The target is an alkyl hydroperoxide reductase subunit C/thiol specific antioxidant domain-containing protein from Thermus.

Target sequence: MVSLRKPLPPYALHTPGGQRVYLPDLKGKILVLLRDPGMAQALATRQEELSALEAQAFFLSQEARESPLPLLLDREGNLIQAIPHQGTLIADPFLEVYHLGPVKDVEELLDWVRFVGGQCPECVLPEAEWL

Starting antibody Fv, numbered sequentially along each chain: VH: EVQLVQSGAEVKKPGESLKISCKGSGYSFAYFYIGWVRQMPGKGLEWMGYIVPYNGKTRYSEKFKVQVTISADKSISTAYLQWSSLKASDTAMYYCARIKPGLFGSLIFDVWGQGTLVTVSS VL: DIVMTQTPLSLSVTPGQPASISCRSSQSLLRGSGFNGLHWYLQKPGQSPQLLIYEASSRASGVPDRFSGSGSGTDFTLKISRVEAEDVGVYYCMQRDLKQATFGQGTKVEIK

Modelled complex:
Amino acid sequence: MVSLRKPLPPYALHTPGGQRVYLPDLKGKILVLLRDPGMAQALATRQEELSALEAQAFFLSQEARESPLPLLLDREGNLIQAIPHQGTLIADPFLEVYHLGPVKDVEELLDWVRFVGGQCPECVLPEAEWL
Amino acid sequence: EVQLVQSGAEVKKPGESLKISCKGSGYSFAYFYIGWVRQMPGKGLEWMGYIVPYNGKTRYSEKFKVQVTISADKSISTAYLQWSSLKASDTAMYYCARIKPGLFGSLIFDVWGQGTLVTVSS
Amino acid sequence: DIVMTQTPLSLSVTPGQPASISCRSSQSLLRGSGFNGLHWYLQKPGQSPQLLIYEASSRASGVPDRFSGSGSGTDFTLKISRVEAEDVGVYYCMQRDLKQATFGQGTKVEIK
Repeated sequence: MVSLRKPLPPYALHTPGGQRVYLPDLKGKILVLLRDPGMAQALATRQEELSALEAQAFFLSQEARESPLPLLLDREGNLIQAIPHQGTLIADPFLEVYHLGPVKDVEELLDWVRFVGGQCPECVLPEAEWL
Repeated sequence: EVQLVQSGAEVKKPGESLKISCKGSGYSFAYFYIGWVRQMPGKGLEWMGYIVPYNGKTRYSEKFKVQVTISADKSISTAYLQWSSLKASDTAMYYCARIKPGLFGSLIFDVWGQGTLVTVSS
Repeated sequence: DIVMTQTPLSLSVTPGQPASISCRSSQSLLRGSGFNGLHWYLQKPGQSPQLLIYEASSRASGVPDRFSGSGSGTDFTLKISRVEAEDVGVYYCMQRDLKQATFGQGTKVEIK
């Protein structure tokens, strides 16, 4: 069950090439999941900006298709059904969901990514402080 | 079918300018990066740089940064590689290639043009 | 910069026999979820390069299953289970991210 301010469930996704992607293995960067092809095209032109923000974005689909963003397949539909039609999911590096719903344009999406990056103090703490 | 079609072979003299083209078809041209790759006679492949056709943003290999200009016109689905003053050492095969994103920051040259042979001699 | 080193640089194979090409990177190409940013291309005589294997082990569309890729981190292998005449050409490994791309030197495969 996907819910705001809760970790993403441990769903398994696949690449078009058939390799398995287990959602818990995506920890460590801000995660953006898109269902909207138009938003995916717009965001694809901003991949260096996403990288600089320590974020990664995927287009989510049930079937293989051409995409200018990396494509992840949700063959069972559990994750894709939880994202509103033409909506966007944004999670922090621990996969806590901060946004689930529509985003007006790519600038608002990037503003969400910047906001999420500012809300994760554990992501910036030196490892020595944890010992 | 996704295709990249390049302009024809060129024979030039040192000091002349040149602009070669790479036209994409069968896909949304503006939203995929286009890279340029050089192959000198009898040698391997060298990456030169890429362009994002939608906004014209470029990145160059350090080796080629001051030697060439990469540009695009998204209204006609075409990318360009350009020299202001050719040298004999620019004699090579030049390929354009579409860049498709792989996972986790990797990038893939998934579709290649047929190549443009540039010969620079006196 | 990441250096990609292929061995052997030349390989002469009897038709129907297996072939194996090694690629080593100077830095790990391991990414998230165990994925590797390593790709293989084939340039047949007189042709442009073609994508063969991407992300270390995934075959590109239309690539026969006699081609397989394996490896992780810094060591990768391309295998051809039974070499055919149409497999002649130069094989390149390549890594690429947003900042740089590096090809191996190439491995020329020919029939003896």

All structures and binding outcomes here are computed predictions, with no measurements behind them.

## Trial 1: CDR-L2

VL Glu55 to Tyr and VL Ser57 to Asp are expected to reduce affinity sharply relative to the starting design, which remains the reference. Originally, VL Ser57 hydrogen-bonds to target Gln19, and VL Glu55 grazes the same residue. The variant cannot be placed reliably on the target. Added bulk or a relocated negative charge may be responsible.

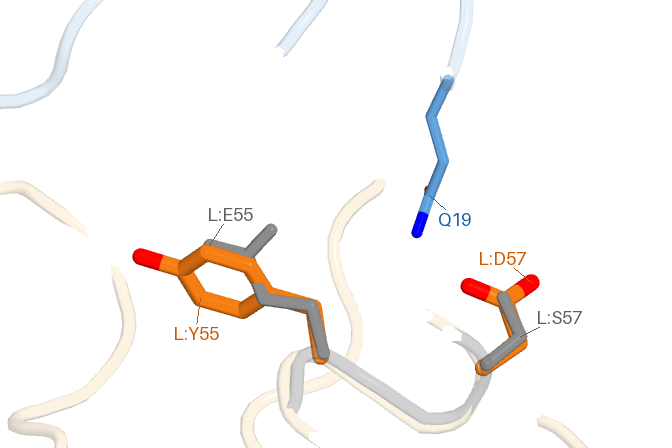
VL Glu55 to Tyr and Ser57 to Asp are overlaid on the earlier pose near target Gln19, with old side chains gray, new ones orange and target residues blue. Only one of the repeated predictions is pictured each time, with dashes for its possible hydrogen bonds; the text follows the consensus of the predictions, so the two can differ.

## Trial 2: CDR-H1 and CDR-H2

With VH Ser28 to Gly and VH Lys57 to Glu, the design underperforms in silico and is set aside. Glycine loses the hydrogen bond to target Gln41, while glutamate replaces a salt bridge to target Glu48 with a close pair of negative charges. Repulsion is a plausible cost, though the two effects are not separated.

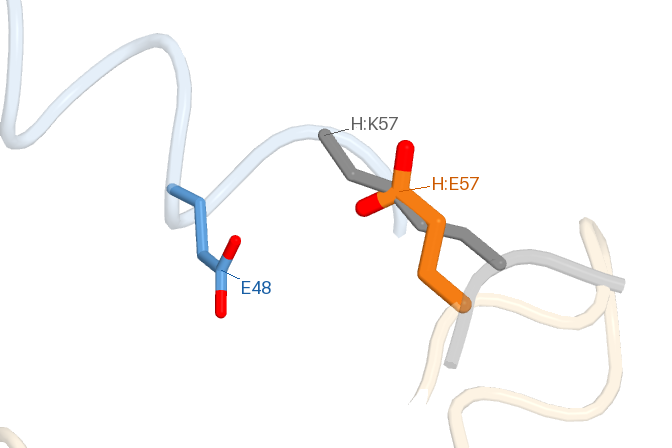
VH Lys57 to Glu is shown beside target Glu48.

## Trial 3: CDR-L1 and CDR-L3

VL Phe35 to Ile with VL Leu98 to Pro is predicted to be harmless but no improvement, so the reference stays. Phenylalanine covers target Thr15, Gln19 and Val21, whereas isoleucine reaches only Gln19. Proline gives up leucine's contacts with target Gln47 and Glu48. Gains elsewhere, including a backbone hydrogen bond from VL Glu55 to target Gln19, may compensate.

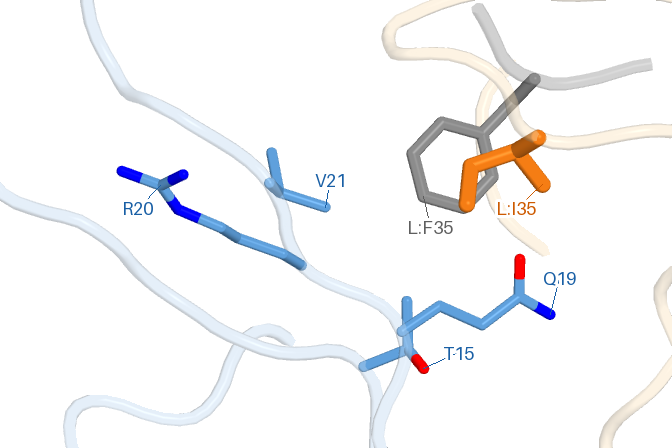
VL Phe35 to Ile is shown with target Thr15, Gln19, Arg20 and Val21.

## Trial 4: CDR-H1

VH Tyr33 to Asn is expected to give a weaker binder and is not kept. Tyrosine hydrogen-bonds to the backbone of target Ala44, while the shorter asparagine makes no lasting target contact. The cost could come from losing either that bond or the bulk of the ring.

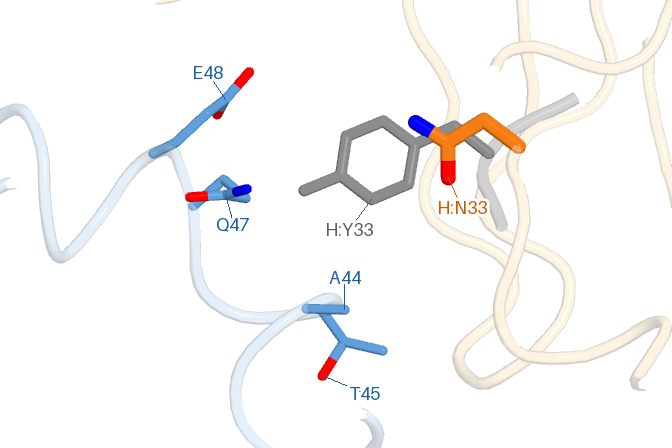
VH Tyr33 to Asn appears with target Ala44, Thr45, Gln47 and Glu48.

## Trial 5: CDR-H3

VH Pro101 to Lys and VH Gly102 to Ala are predicted to be very harmful together, and both are dropped. In the reference, the proline rests against target Pro68, Leu69 and Pro70, and the glycine brushes Pro70. The variant has no trustworthy bound model, but a charged lysine may be a poor match for this nonpolar stretch.

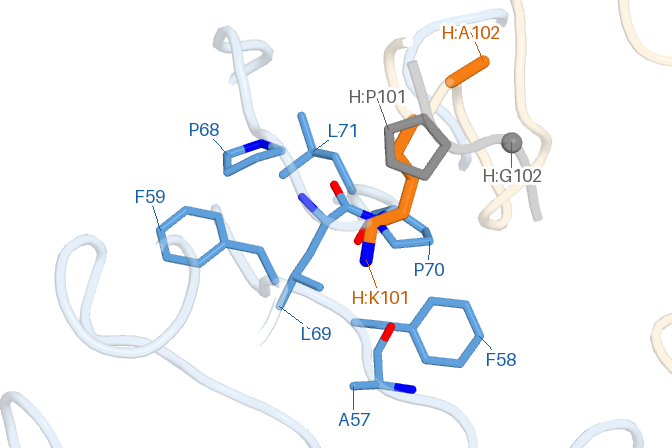
VH Pro101 to Lys and Gly102 to Ala are overlaid on the earlier pose near target Pro68, Leu69 and Pro70.

## Trial 6: CDR-H1 and CDR-H3

VH Phe32 to Tyr and VH Pro101 to Ile are expected to enhance affinity greatly, and this variant becomes the reference. Tyrosine keeps the ring against target Glu66, Ser67 and Pro68 and adds a hydrogen bond to Glu66. Isoleucine retains target Pro70 but trades Pro68 and Leu69 for Ala44 and Gln47. VH Leu103 also gains contact with target Pro70. The added hydroxyl, the rearranged nonpolar packing or both could account for the gain.

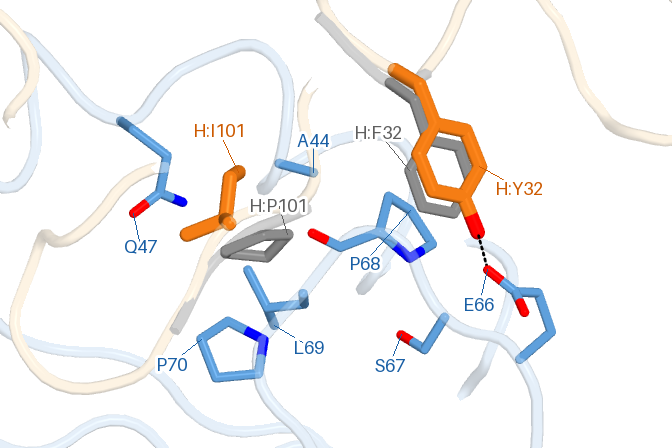
VH Pro101 to Ile and Phe32 to Tyr appear with target Ala44, Gln47 and Glu66 through Pro70.

## Trial 7: CDR-L1

VL Leu30 to Arg and VL Ser33 to Met leave expected affinity about the same, and the reference stands. Neither residue at VL 30 engages the target consistently. Methionine settles against target Val21, Asp25 and Leu26, which serine only skims, yet the extra contact brings the pair no evident benefit.

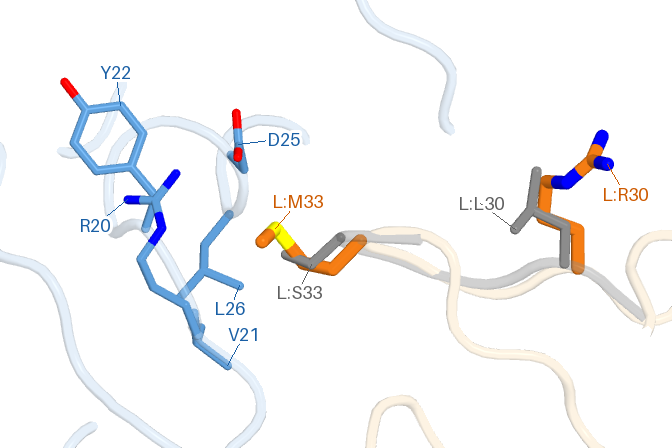
VL Ser33 to Met and Leu30 to Arg are shown with target Val21, Asp25 and Leu26.

## Trial 8: CDR-H1

VH Tyr32 to Val underperforms severely in silico and is discarded. No dependable binding arrangement emerges for the variant. Short, branched valine probably cannot span target Glu66, Ser67 and Pro68 as the ring does, and it has no hydroxyl to offer Glu66. As a lone edit, it marks this position as sensitive.

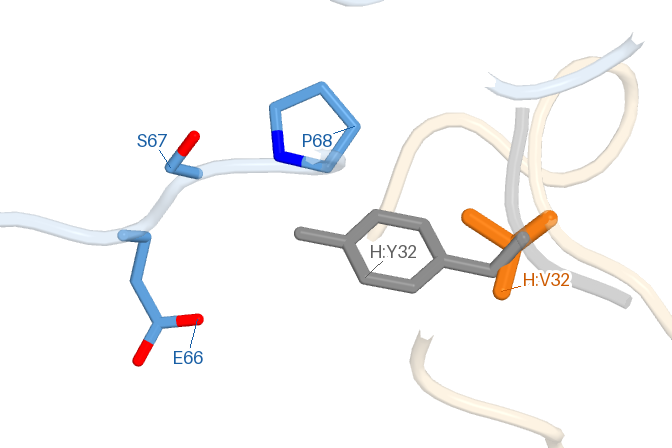
VH Tyr32 to Val is shown with target Glu66, Ser67 and Pro68.

## Trial 9: CDR-H2 and CDR-H3

Combining VH Tyr54 to His with VH Arg98 to Asn is predicted to be harmful, so the reference is unchanged. Histidine preserves the contact with target Thr45, but neutral asparagine loses arginine's salt bridge to target Glu66. The missing charge pair seems the likelier cause, although it is not tested alone.

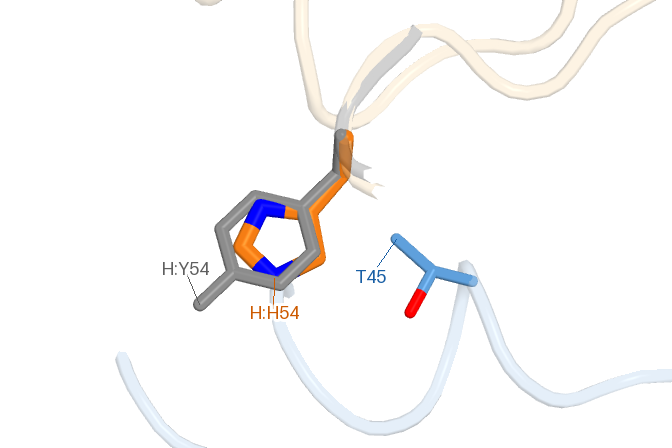
VH Tyr54 to His appears beside target Thr45.

## Trial 10: CDR-H3 and CDR-L2

The variant with VH Phe104 to Leu and VL Glu55 to Leu is expected to be a much weaker binder and is not retained. In the reference, the phenylalanine lies against hydrophobic target Leu26 and Phe58, while the glutamate has no stable target partner. Leucine may fill that patch less well than a ring, but the variant's placement is too uncertain to confirm this.

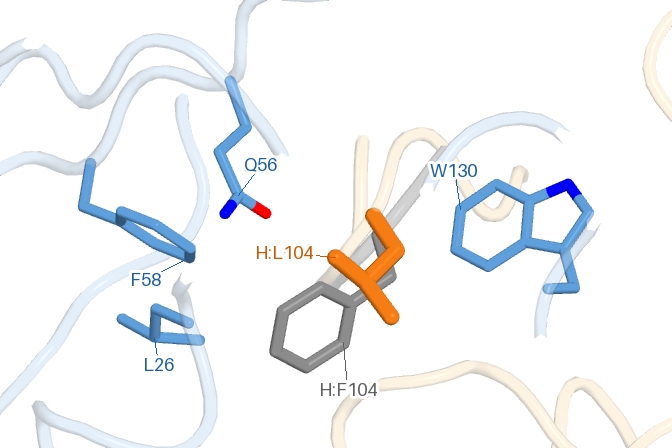
VH Phe104 to Leu is shown with target Leu26, Gln56, Phe58 and Trp130.

## Trial 11: CDR-H2 and CDR-H3

VH Tyr50 to Asn and VH Gly102 to Glu are expected to reduce affinity, and neither carries forward. Asparagine loses the hydrogen bond to target Glu48, while glutamate, like glycine, hardly meets target Pro70. VH Tyr33 also loses its bond to target Ala44, and VH Phe104 its contact with target Phe58, suggesting a wider disturbance.

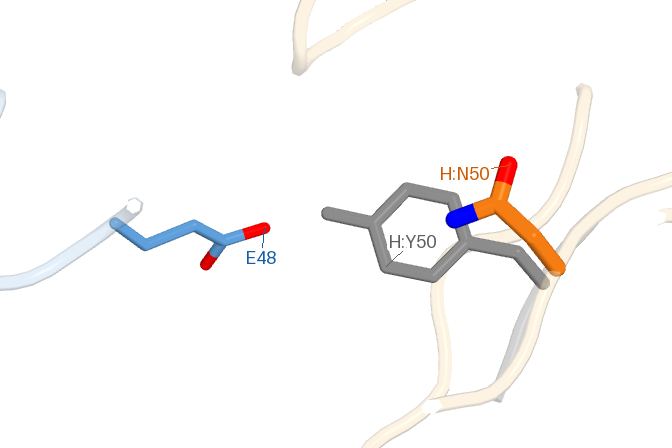
VH Tyr50 to Asn appears with target Glu48.

## Trial 12: CDR-L1

VL Ser33 to Lys is predicted to be helpful and enters the reference. Lysine lies against target Asp25, which serine only grazes, although VH Leu103 and VL Phe35 each give up some packing. Methionine reaches this aspartate in trial 7 without a net gain, so positive charge probably matters more than length.

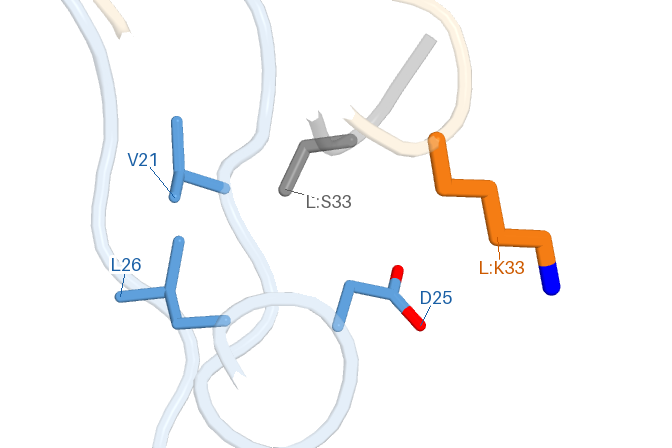
VL Ser33 to Lys is shown with target Val21, Asp25 and Leu26.

## Trial 13: CDR-H1 and CDR-L1

With VH Tyr33 to Met and VL Leu30 to Ile, the design roughly matches the reference in silico and does not replace it. Methionine loses both the backbone hydrogen bond to target Ala44 and the contact with target Gln47, while VL 30 remains disengaged. Set beside asparagine in trial 4, this suggests that hydrophobic bulk at VH 33 matters more than the bond.

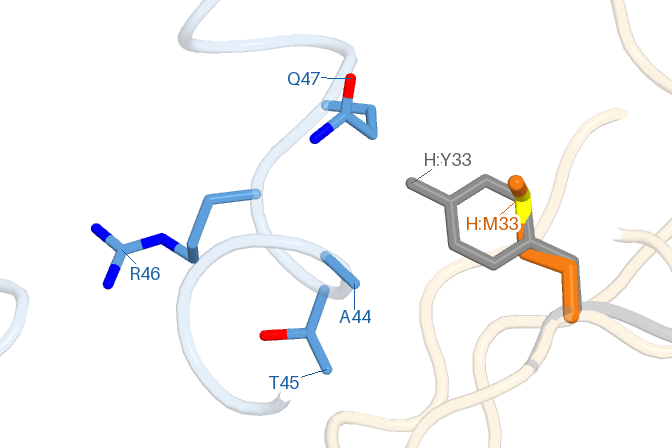
VH Tyr33 to Met appears with target Ala44 through Gln47.

## Trial 14: CDR-H3 and CDR-L3

The variant with VH Lys100 to Gln and VL Arg96 to Met outperforms in silico and becomes the reference. Lysine only brushes target Ser67, whereas glutamine hydrogen-bonds to the backbone of Ser67 and Pro68, a role suited to an amide that can both donate and accept. These bonds may outweigh the one lost between VH Tyr50 and target Glu48. VL 96 has no persistent target contact in either form, but could contribute indirectly.

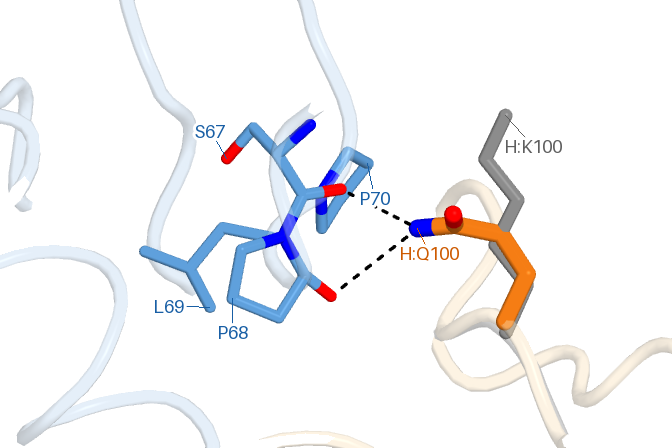
VH Lys100 to Gln is shown with target Ser67 through Pro70.

## Trial 15: CDR-H1 and CDR-L1

VH Ser28 to Tyr plus VL Phe35 to Ile is expected to give a weaker binder, and the reference holds. Tyrosine touches target Gln41 without serine's hydrogen bond. Isoleucine leaves target Thr15 and Val21 and scarcely reaches Gln19. Its tolerance in trial 3 casts some suspicion on the tyrosine, though the backgrounds differ.

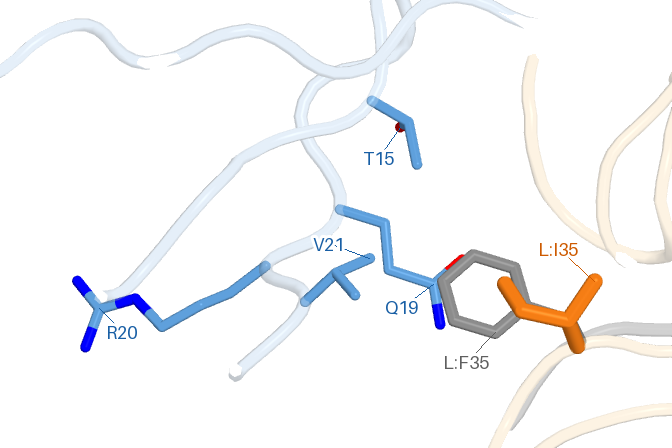
VL Phe35 to Ile appears with target Thr15, Gln19, Arg20 and Val21.

## Trial 16: CDR-H1 and CDR-H3

VH Tyr32 to Arg and VH Gly102 to Asp are predicted to be harmless, but bring no gain and are not adopted. Arginine maintains contact with target Pro68, forms a salt bridge with Glu66 and hydrogen-bonds to the Ser67 backbone. Aspartate only skims target Pro70. Losses elsewhere may offset the new bonds: VH Gln100 releases the backbone of target Pro68, and VL Lys33 loses the salt bridge it makes to target Asp25 in the reference.

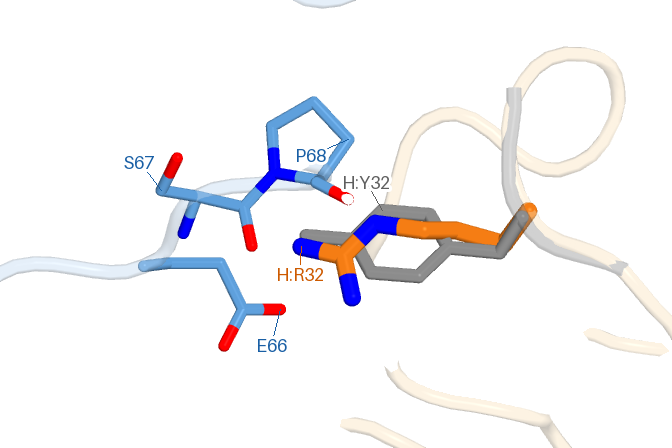
VH Tyr32 to Arg is shown with target Glu66, Ser67 and Pro68.

## Trial 17: CDR-H1

VH Ser28 to Tyr with VH Tyr32 to Leu is expected to reduce affinity greatly, leaving the reference in place. The hydrogen bond to target Gln41 again gives way to packing, and leucine keeps target Pro68 but loses Ser67. The drop exceeds that of trial 15, which shares the VH 28 edit. Together with trial 8, this suggests that smaller aliphatic residues suit VH 32 poorly.

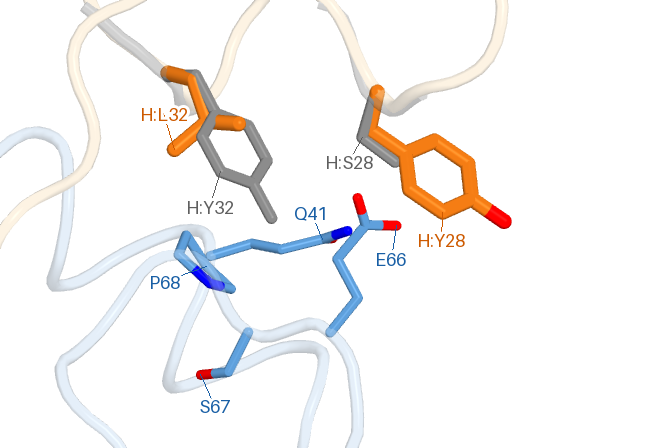
VH Tyr32 to Leu and Ser28 to Tyr appear with target Gln41, Glu66, Ser67 and Pro68.

## Final design

The best design is the reference from trial 14, expected to be a much stronger binder than the start, with a confidently modelled interface. It carries VH Phe32 to Tyr, Lys100 to Gln and Pro101 to Ile, plus VL Ser33 to Lys and Arg96 to Met.

Final sequence: VH: EVQLVQSGAEVKKPGESLKISCKGSGYSFAYYYIGWVRQMPGKGLEWMGYIVPYNGKTRYSEKFKVQVTISADKSISTAYLQWSSLKASDTAMYYCARIQIGLFGSLIFDVWGQGTLVTVSS VL: DIVMTQTPLSLSVTPGQPASISCRSSQSLLRGKGFNGLHWYLQKPGQSPQLLIYEASSRASGVPDRFSGSGSGTDFTLKISRVEAEDVGVYYCMQMDLKQATFGQGTKVEIK

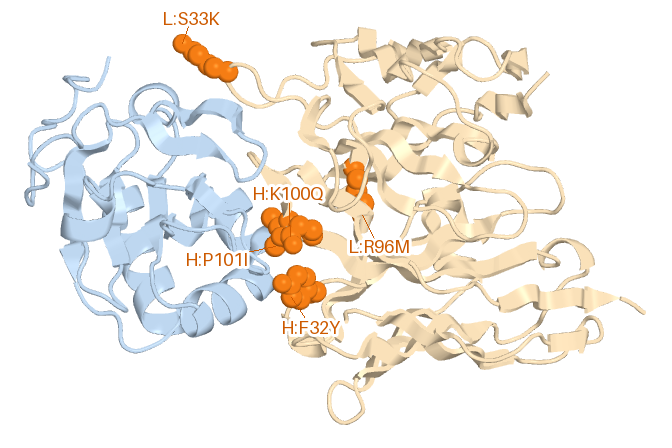
The final complex is shown with the target pale blue, the binder pale orange and side chains that differ from the start as orange spheres.

## What this target wants

Along target Glu66 to Pro70, the predictions favor tyrosine at VH 32 (arginine appears tolerable), arginine at VH 98, a backbone-bonding glutamine at VH 100 and a nonpolar isoleucine at VH 101. Elsewhere they favor lysine at VL 33 facing target Asp25, an aromatic VH 104 against target Leu26 and Phe58, a bulky VH 33, and a small hydrogen-bonding VH 28 near target Gln41. Only VH 32, VH 33 and VL 33 are tested singly, so the other preferences are inferred from paired edits.

The predictions argue against valine or leucine at VH 32 and asparagine at VH 33. More tentatively, they disfavor lysine at VH 101, an acidic VH 57 beside target Glu48, and combined bulk and charge changes in CDR-L2 near target Gln19.